# Walking a nanobody across the surface of arsenate reductase

The target is a bacterial arsenate reductase, an enzyme that converts arsenate to arsenite. The binder is a nanobody, a single antibody domain that reaches its target mainly through three loops, CDR1, CDR2 and CDR3. The structures and the binding outcomes described here were all computed, and no experiment has yet tested them. Residues are numbered sequentially along each chain.

Target sequence: MSEFQIYHNPRCSKSRATLALLQEHGVEPEVIPYLEQPLSAAALKRLLKKLAVPASALIRRGEPEFKAAGLHAASSEAELLAAMAAHPKLMERPVVARGERAVIGRPPENVLALLD

Starting nanobody: QVQLVESGGGLVQAGGSLRLSCAASGFISSSAYFHWYRQAPGKEREWVAAISGSSGSTHYADSVKGRFTISRDNAKNTVYLQMNSLKPEDTAVYYCNVFGFPTRRSSESYWGQGTQVTVSS

Here is the predicted structure of the unmutated complex.
Amino acid sequence: MSEFQIYHNPRCSKSRATLALLQEHGVEPEVIPYLEQPLSAAALKRLLKKLAVPASALIRRGEPEFKAAGLHAASSEAELLAAMAAHPKLMERPVVARGERAVIGRPPENVLALLD
Amino acid sequence: QVQLVESGGGLVQAGGSLRLSCAASGFISSSAYFHWYRQAPGKEREWVAAISGSSGSTHYADSVKGRFTISRDNAKNTVYLQMNSLKPEDTAVYYCNVFGFPTRRSSESYWGQGTQVTVSS
């Protein structure tokens, strides 16, 4: 099976473009429908470790759920993780993981770094 | 830390050629990917080409295949974009980007300030 996973939203053009780019290079990743199968806070923490970014770089600040959850610029790492676990729409997409590394496919071509 | 400086832009007639350069200062992992992006007025930034720092593998957007060539001079820490058979629709600000994993536990993305390319009909 593929060593690649994509946290995918099929309604998102960047998520579709990233998946297509992987397939163009002969990769058929495991597709994770994170909106229907939300990641726990622990799973998000592990994903952030692979991404090597803070939660603030993964969370979508422009969604109504961001303000509704009481989040702001000074929100703690733990608060951001809990919010993304409770409201999966807050998680930026797509995320592509391979082993101990991951990238956010924005722009989609960032995923090329995982092919080497 | 890492700075990217694009150069070589300018005004050129359709059918002409330009070579863009992206000079990098600071340390960049040999495993990083160098990218060219472009942004025309009123449009989203679009990807143009990439080259792997390690394998030298190249990748191109369909709109530029056969006309543009990306290359790298490791000794000068510089990436080039040779643009041939230029069209008015190639008019944009061209940005250099480096993306990769400088360590096993980190990822980094660096952008240049851009260089203007204008193709007159």

## The starting interface

In the starting model, CDR1 and CDR2 faced the end of the target's chain. The binder's Tyr33 packed on the target's Leu112 and Ala113 and hydrogen-bonded to its Asp116, which Ser52 and Ser54 also reached. His35 and Trp47 packed on Glu109, while His59 met His25 and Leu112. In CDR3, Phe99 lay against Val103, Asn110 and Ala113, and Phe101 against Arg101, Val103, Ala113 and Leu114. Ser107 hydrogen-bonded through its side chain to the backbone of Leu51.

Each design below is compared with the parent, the best design at that point.

## CDR1 and the CDR3 loop

The first design combined Tyr33→Ile + Phe99→Gln + Arg104→Tyr. Predicted binding was much weaker, so the parent stayed. The model no longer placed the binder with confidence, leaving no new contacts to read. Arg104 had made no steady contact, but Phe99 had packed beside Val103 and Ala113, where polar Gln is probably a poor replacement for an aromatic ring.

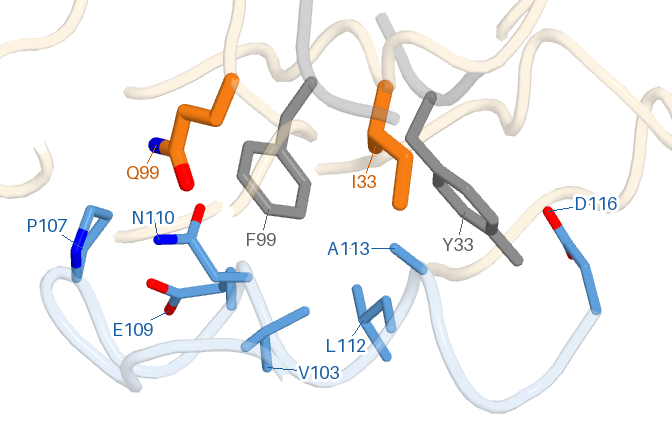
Close-up of Tyr33→Ile + Phe99→Gln, with old side chains in gray, new ones in orange, and the target's Val103, Pro107, Glu109, Asn110, Leu112, Ala113 and Asp116 in blue. Throughout, dashed lines are the polar contacts of just the one model drawn; the text follows the consensus of the predictions, so the two can differ.

Next came a single substitution, Ser107→Thr. The modelled interaction got stronger, and this design became the parent. The contacts don't explain why: Ser107 had hydrogen-bonded to the backbone of the target's Leu51, whereas Thr107 made only slight contact with Leu51 and Ala52.

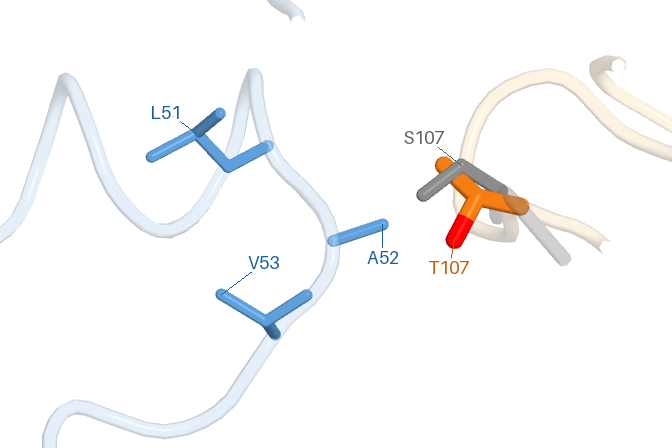
Close-up of Ser107→Thr, with the target's Leu51, Ala52 and Val53.

Another design carried Tyr33→Asn + Ser54→Arg + Phe99→Arg. The combination was predicted to be severely damaging, and the parent was kept. No reliable placement emerged. At position 99, a charged side chain replaced a nonpolar ring beside the target's Val103 and Ala113, a likely mismatch, though the three substitutions cannot be separated.

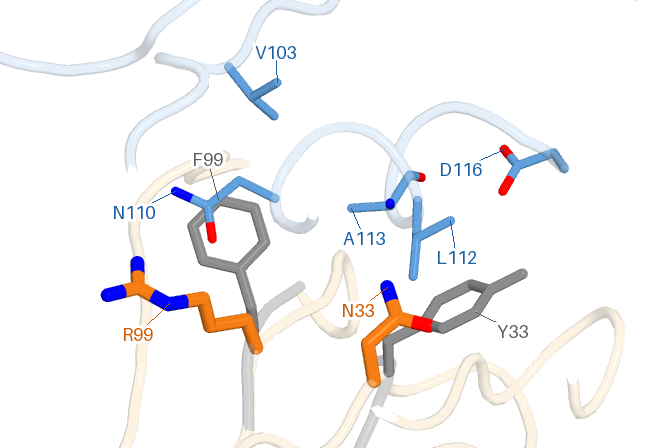
Close-up of Tyr33→Asn + Phe99→Arg, with the target's Val103, Asn110, Leu112, Ala113 and Asp116.

Asn97→Lys + Gly100→Leu followed, both in CDR3. Predicted binding was greatly reduced, and the parent was unchanged. Asn97 had only grazed the target's Asn110, and Gly100 had made no steady contact, so little direct contact was at stake. Glycine is unusually flexible, and bulkier Leu may have restricted the loop, but the model gave no dependable pose to confirm it.

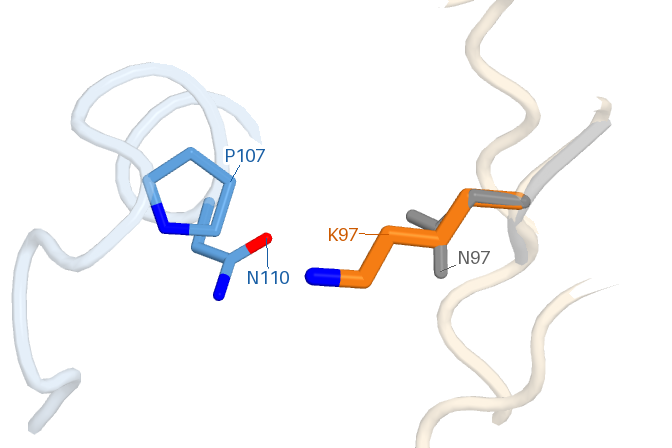
Close-up of Asn97→Lys, laid onto the earlier design's pose, with the target's Pro107 and Asn110.

The next design paired Ser54→Tyr + Phe99→Leu. The modelled interaction got far weaker, and the parent stayed in place. Ser54 had hydrogen-bonded to the target's Asp116, and Phe99 had packed on Val103, Asn110 and Ala113; neither contact could be traced in the uncertain new model. Leu is nonpolar like Phe but lacks its ring, which may matter here.

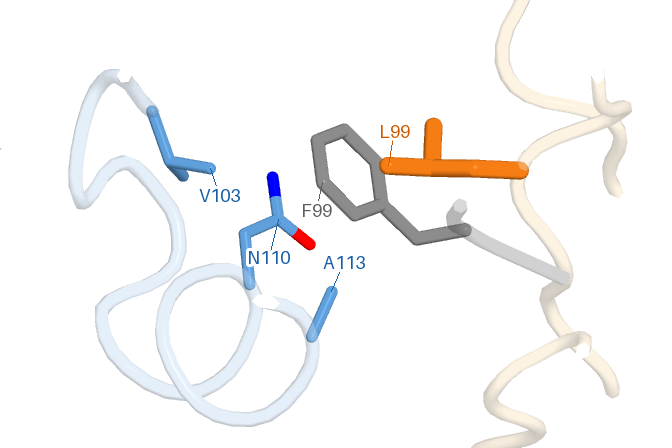
Close-up of Phe99→Leu, laid onto the earlier design's pose, with the target's Val103, Asn110 and Ala113.

Tyr33→Arg + Phe101→Pro was then tried. This pair was predicted to be highly damaging, so the parent was retained. Phe101 had covered the target's Arg101, Val103, Ala113 and Leu114. Proline offers much less surface and stiffens the backbone, a plausible cause, but Tyr33→Arg changed too and the binder's placement was again unresolved.

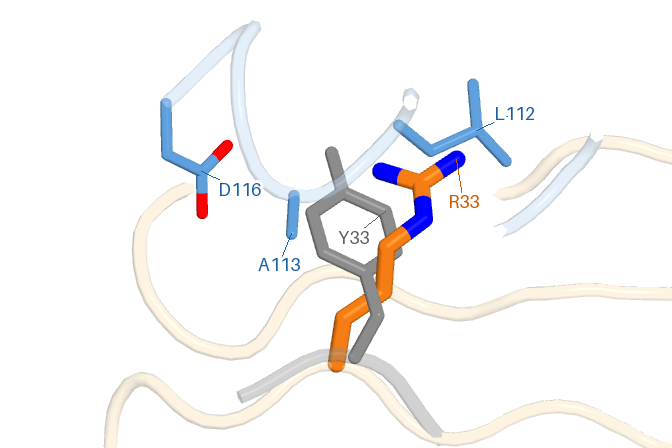
Close-up of Tyr33→Arg, laid onto the earlier design's pose, with the target's Leu112, Ala113 and Asp116.

## All three loops together

One design spanned the three loops with Tyr33→Val + Ser57→Tyr + Phe101→Trp. Predicted binding was improved, and it became the parent. The whole pose shifted. Val33 still packed on the target's Leu112 and Ala113 but lost Tyr33's hydrogen bond to Asp116. Tyr57 gained packing on His25 and Leu115, while Trp101 made no steady contact. Elsewhere, His35 hydrogen-bonded to Asn110, Ala50 packed on Glu109 and Ser52 on Leu112; Tyr37 lost Pro107, Ser52 lost its bond to Asp116, and His59 lost its bond to His25. The larger surface at position 57 may have helped, but the three substitutions arrived together.

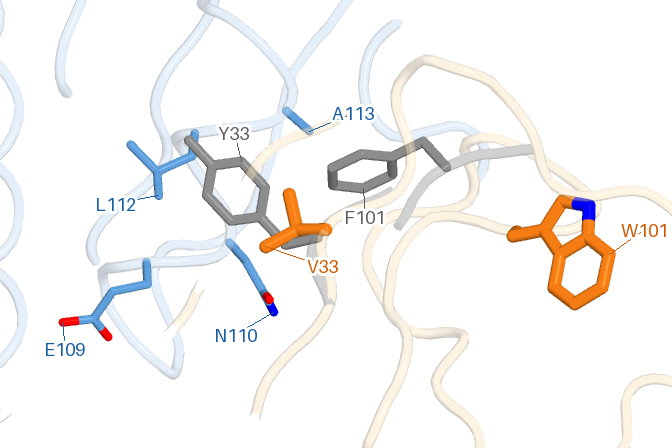
Close-up of Tyr33→Val + Phe101→Trp, with the old binder laid onto the new pose and the target's Glu109, Asn110, Leu112 and Ala113.

The following design carried Val33→Trp + Tyr57→Ser + Phe99→Leu. Predicted binding was much weaker, and the parent held. Tyr57's packing on the target's His25 and Leu115 was put at risk, since Ser is too small to replace it. That is one possible reason among three changes, and the model settled on no clear pose.

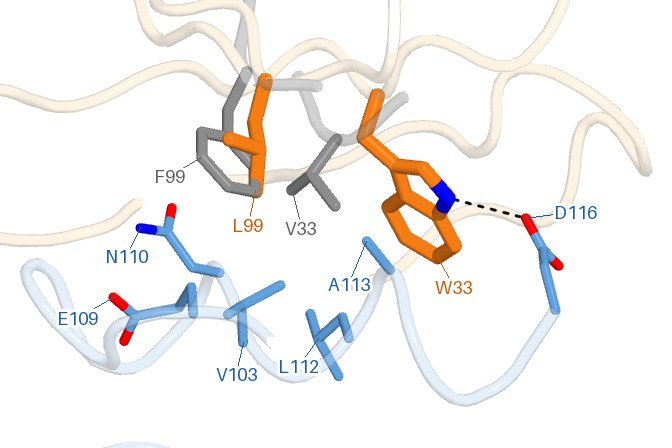
Close-up of Val33→Trp + Phe99→Leu, with the target's Val103, Glu109, Asn110, Leu112, Ala113 and Asp116.

Then came Ala50→Lys + Tyr57→Val + Ser106→Arg. The set was predicted to be strongly damaging, and the parent was kept. Ala50 had packed on the target's Glu109, where a positive Lys might have been expected to fit by charge. Val57 is much smaller than Tyr57 and probably covers less of His25 and Leu115. With no trustworthy pose, the cause remains open.

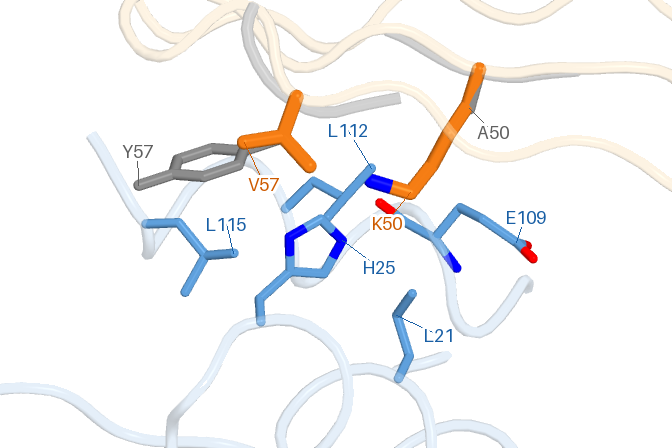
Close-up of Ala50→Lys + Tyr57→Val, laid onto the earlier design's pose, with the target's Leu21, His25, Glu109, Leu112 and Leu115.

## The CDR2 tip near Asp116

Gly53→Ala + Ser55→Lys altered the tip of CDR2. The modelled interaction got stronger, and this design became the parent. Gly53 and Ser55 had both hydrogen-bonded to the target's Asp116 through their backbones, and Ser55 through its side chain too. Ala53 now made no steady contact, while Lys55 packed on Asp116. The attraction between opposite charges probably helped, though Gly53→Ala was not tested apart. Ser31 also gained a hydrogen bond to the target's Arg101, and Ser52 lost its packing on Leu112.

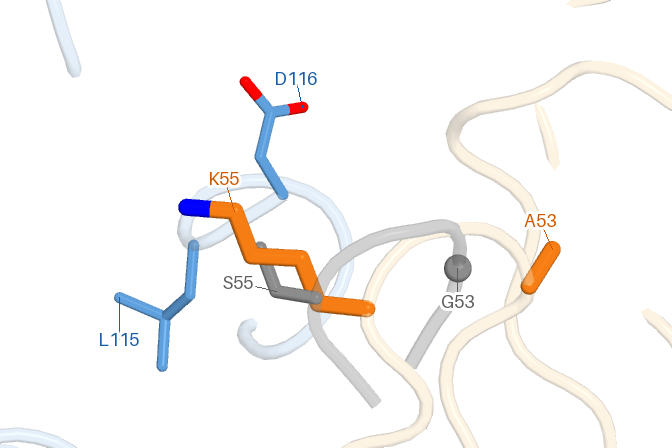
Close-up of Gly53→Ala + Ser55→Lys, with the target's Leu115 and Asp116.

## The CDR1 edge and the end of CDR3

The next combination was Ser31→Glu + Arg105→Ile + Thr107→Val. Predicted binding was essentially unchanged, so the parent remained. Glu31 replaced Ser31's hydrogen bond to the target's Arg101 with a salt bridge. Val107 kept the backbone-to-backbone hydrogen bond with Ala52 and added packing on Val53, while position 105 barely made contact either way. The salt bridge's benefit may have been offset by the cost of drawing charged groups out of water.

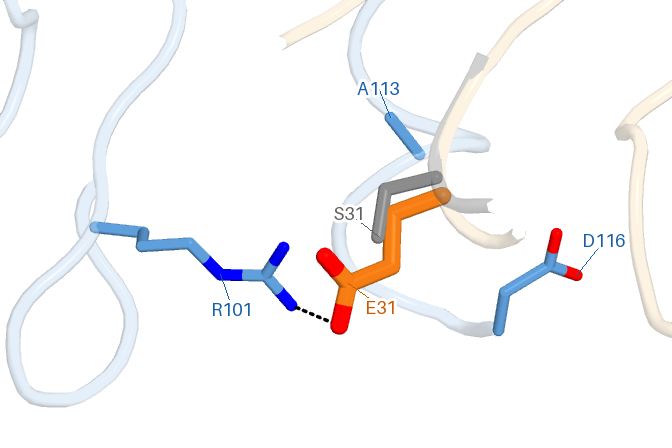
Close-up of Ser31→Glu, with the target's Arg101, Ala113 and Asp116.

Val33→Thr + Ser106→Gln + Thr107→Asp was modelled next. Predicted binding was greatly reduced, and the parent stayed. Here the contacts could be read. Gln106 gained hydrogen bonds to the backbones of the target's Leu51 and Ala102, and Ser52 packed on Leu112. Against that, Thr33 only skimmed the patch that Val33 had packed on, and Asp107 lost the backbone bond to Ala52, packing on the target's Ala57 instead. His59 lost its hydrogen bond to Glu109, and Trp101 its packing on Val103. Polar Thr probably suits Leu112 and Ala113 less well than Val, but the losses were spread too widely to assign blame.

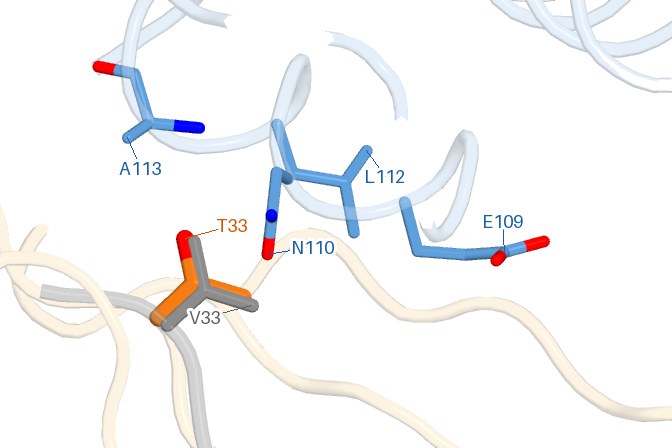
Close-up of Val33→Thr, with the target's Glu109, Asn110, Leu112 and Ala113.

## His35 and the aromatic at 101

His35→Asp + Arg105→Gln came next. The pair was predicted to be very damaging, and the parent was kept. His35 had packed on the target's Glu109 and hydrogen-bonded to Asn110, whereas Arg105 had hardly met the target. Asp would put a negative charge near negative Glu109, so repulsion is a reasonable suspicion, but no firm pose was found to test it.

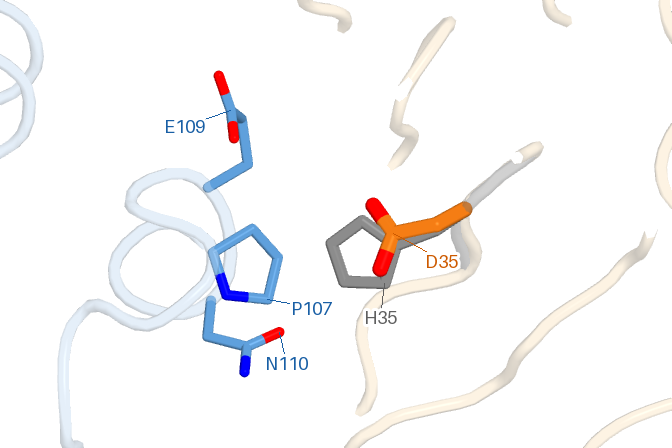
Close-up of His35→Asp, laid onto the earlier design's pose, with the target's Pro107, Glu109 and Asn110.

A single substitution, Trp101→Phe, was tested alone. It was predicted to be tolerated, with no real change in binding, and the parent was left as it was. In this parent Trp101 packed on the target's Arg101, Val103, Ala113 and Leu114, and Phe101 met the same four residues. Either aromatic ring seems able to cover them.

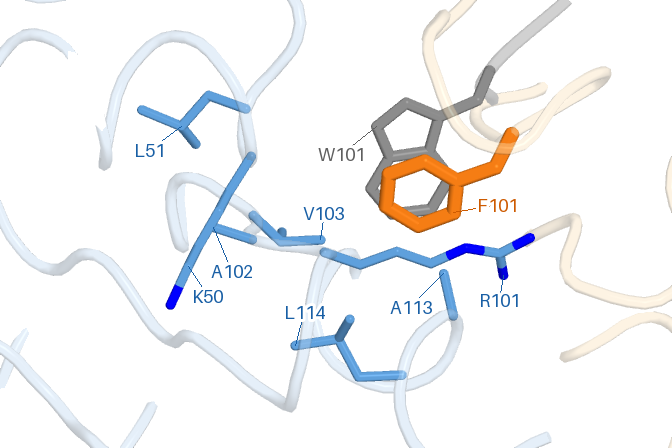
Close-up of Trp101→Phe, with the target's Lys50, Leu51, Arg101, Ala102, Val103, Ala113 and Leu114.

## From position 57 to position 54

Tyr57→Leu + Arg105→Phe + Thr107→Ser formed the next design. The combination was predicted to be advantageous, and it became the parent. Leu57 kept Tyr57's packing on the target's His25 and Leu115 and added Leu112. Ser107 regained the side-chain hydrogen bond to the backbone of Leu51 while keeping the backbone bond to Ala52. Phe105 still made only slight contact, and Lys55 gained a hydrogen bond to the backbone of Leu115. Nonpolar Leu57 plausibly suits its leucine neighbors, but its share of the gain is unknown.

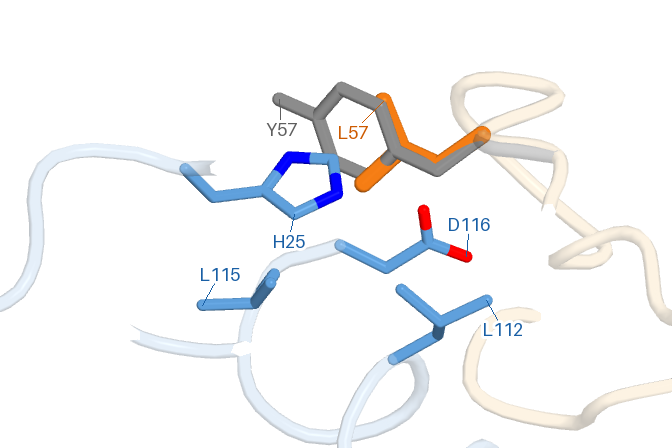
Close-up of Tyr57→Leu, with the target's His25, Leu112, Leu115 and Asp116.

Ser54→Asp was also examined alone. Predicted binding held steady, and the parent was not replaced. Both side chains packed on the target's Asp116, and both residues kept a backbone hydrogen bond to it. Two negative charges side by side might be expected to repel, yet the prediction showed no clear penalty; the preserved backbone bond may be part of the reason.

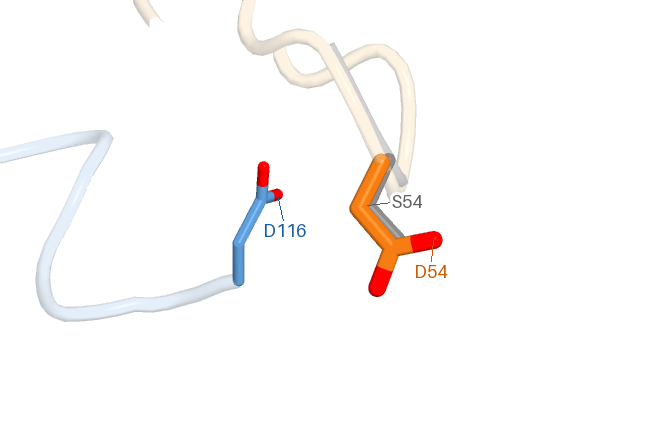
Close-up of Ser54→Asp, with the target's Asp116.

## The final design and what the target wants

The overall best was therefore the design with Leu57, Phe105 and Ser107, whose predicted binding was far stronger than that of the starting nanobody.

Final nanobody: QVQLVESGGGLVQAGGSLRLSCAASGFISSSAVFHWYRQAPGKEREWVAAISASKGLTHYADSVKGRFTISRDNAKNTVYLQMNSLKPEDTAVYYCNVFGWPTRFSSESYWGQGTQVTVSS

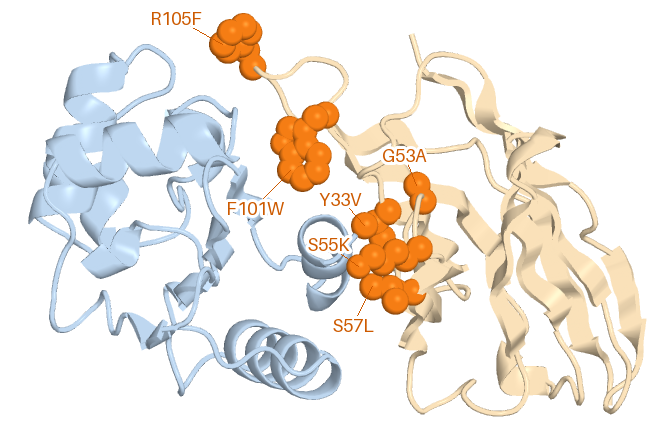
The whole final complex, with the target in pale blue, the binder in pale orange, and side chains that differ from the start as orange spheres.

The predictions favor a binder that covers the target's nonpolar patches and meets its charged edge with suitable partners. At position 33, compact, nonpolar Val served well against Leu112 and Ala113; Ile, Asn, Arg, Trp and Thr appeared only in weaker designs, always with other changes. Phe99 is best kept, since every design replacing it was predicted to be much weaker, though never on its own. Position 101 wants an aromatic, either Trp or Phe.

In CDR2, Leu or Tyr at 57 can cover His25 and Leu115, while Lys55 suits negative Asp116. Position 54 tolerated Asp, but Arg and Tyr there featured only in failed combinations. His35 should stay beside Glu109 and Asn110, with an added negative charge there a likely risk. At 107, Ser and Thr both worked, Val was tolerated in company, and Asp is best avoided. Because many substitutions were tested together, these are preferences to test, not settled rules.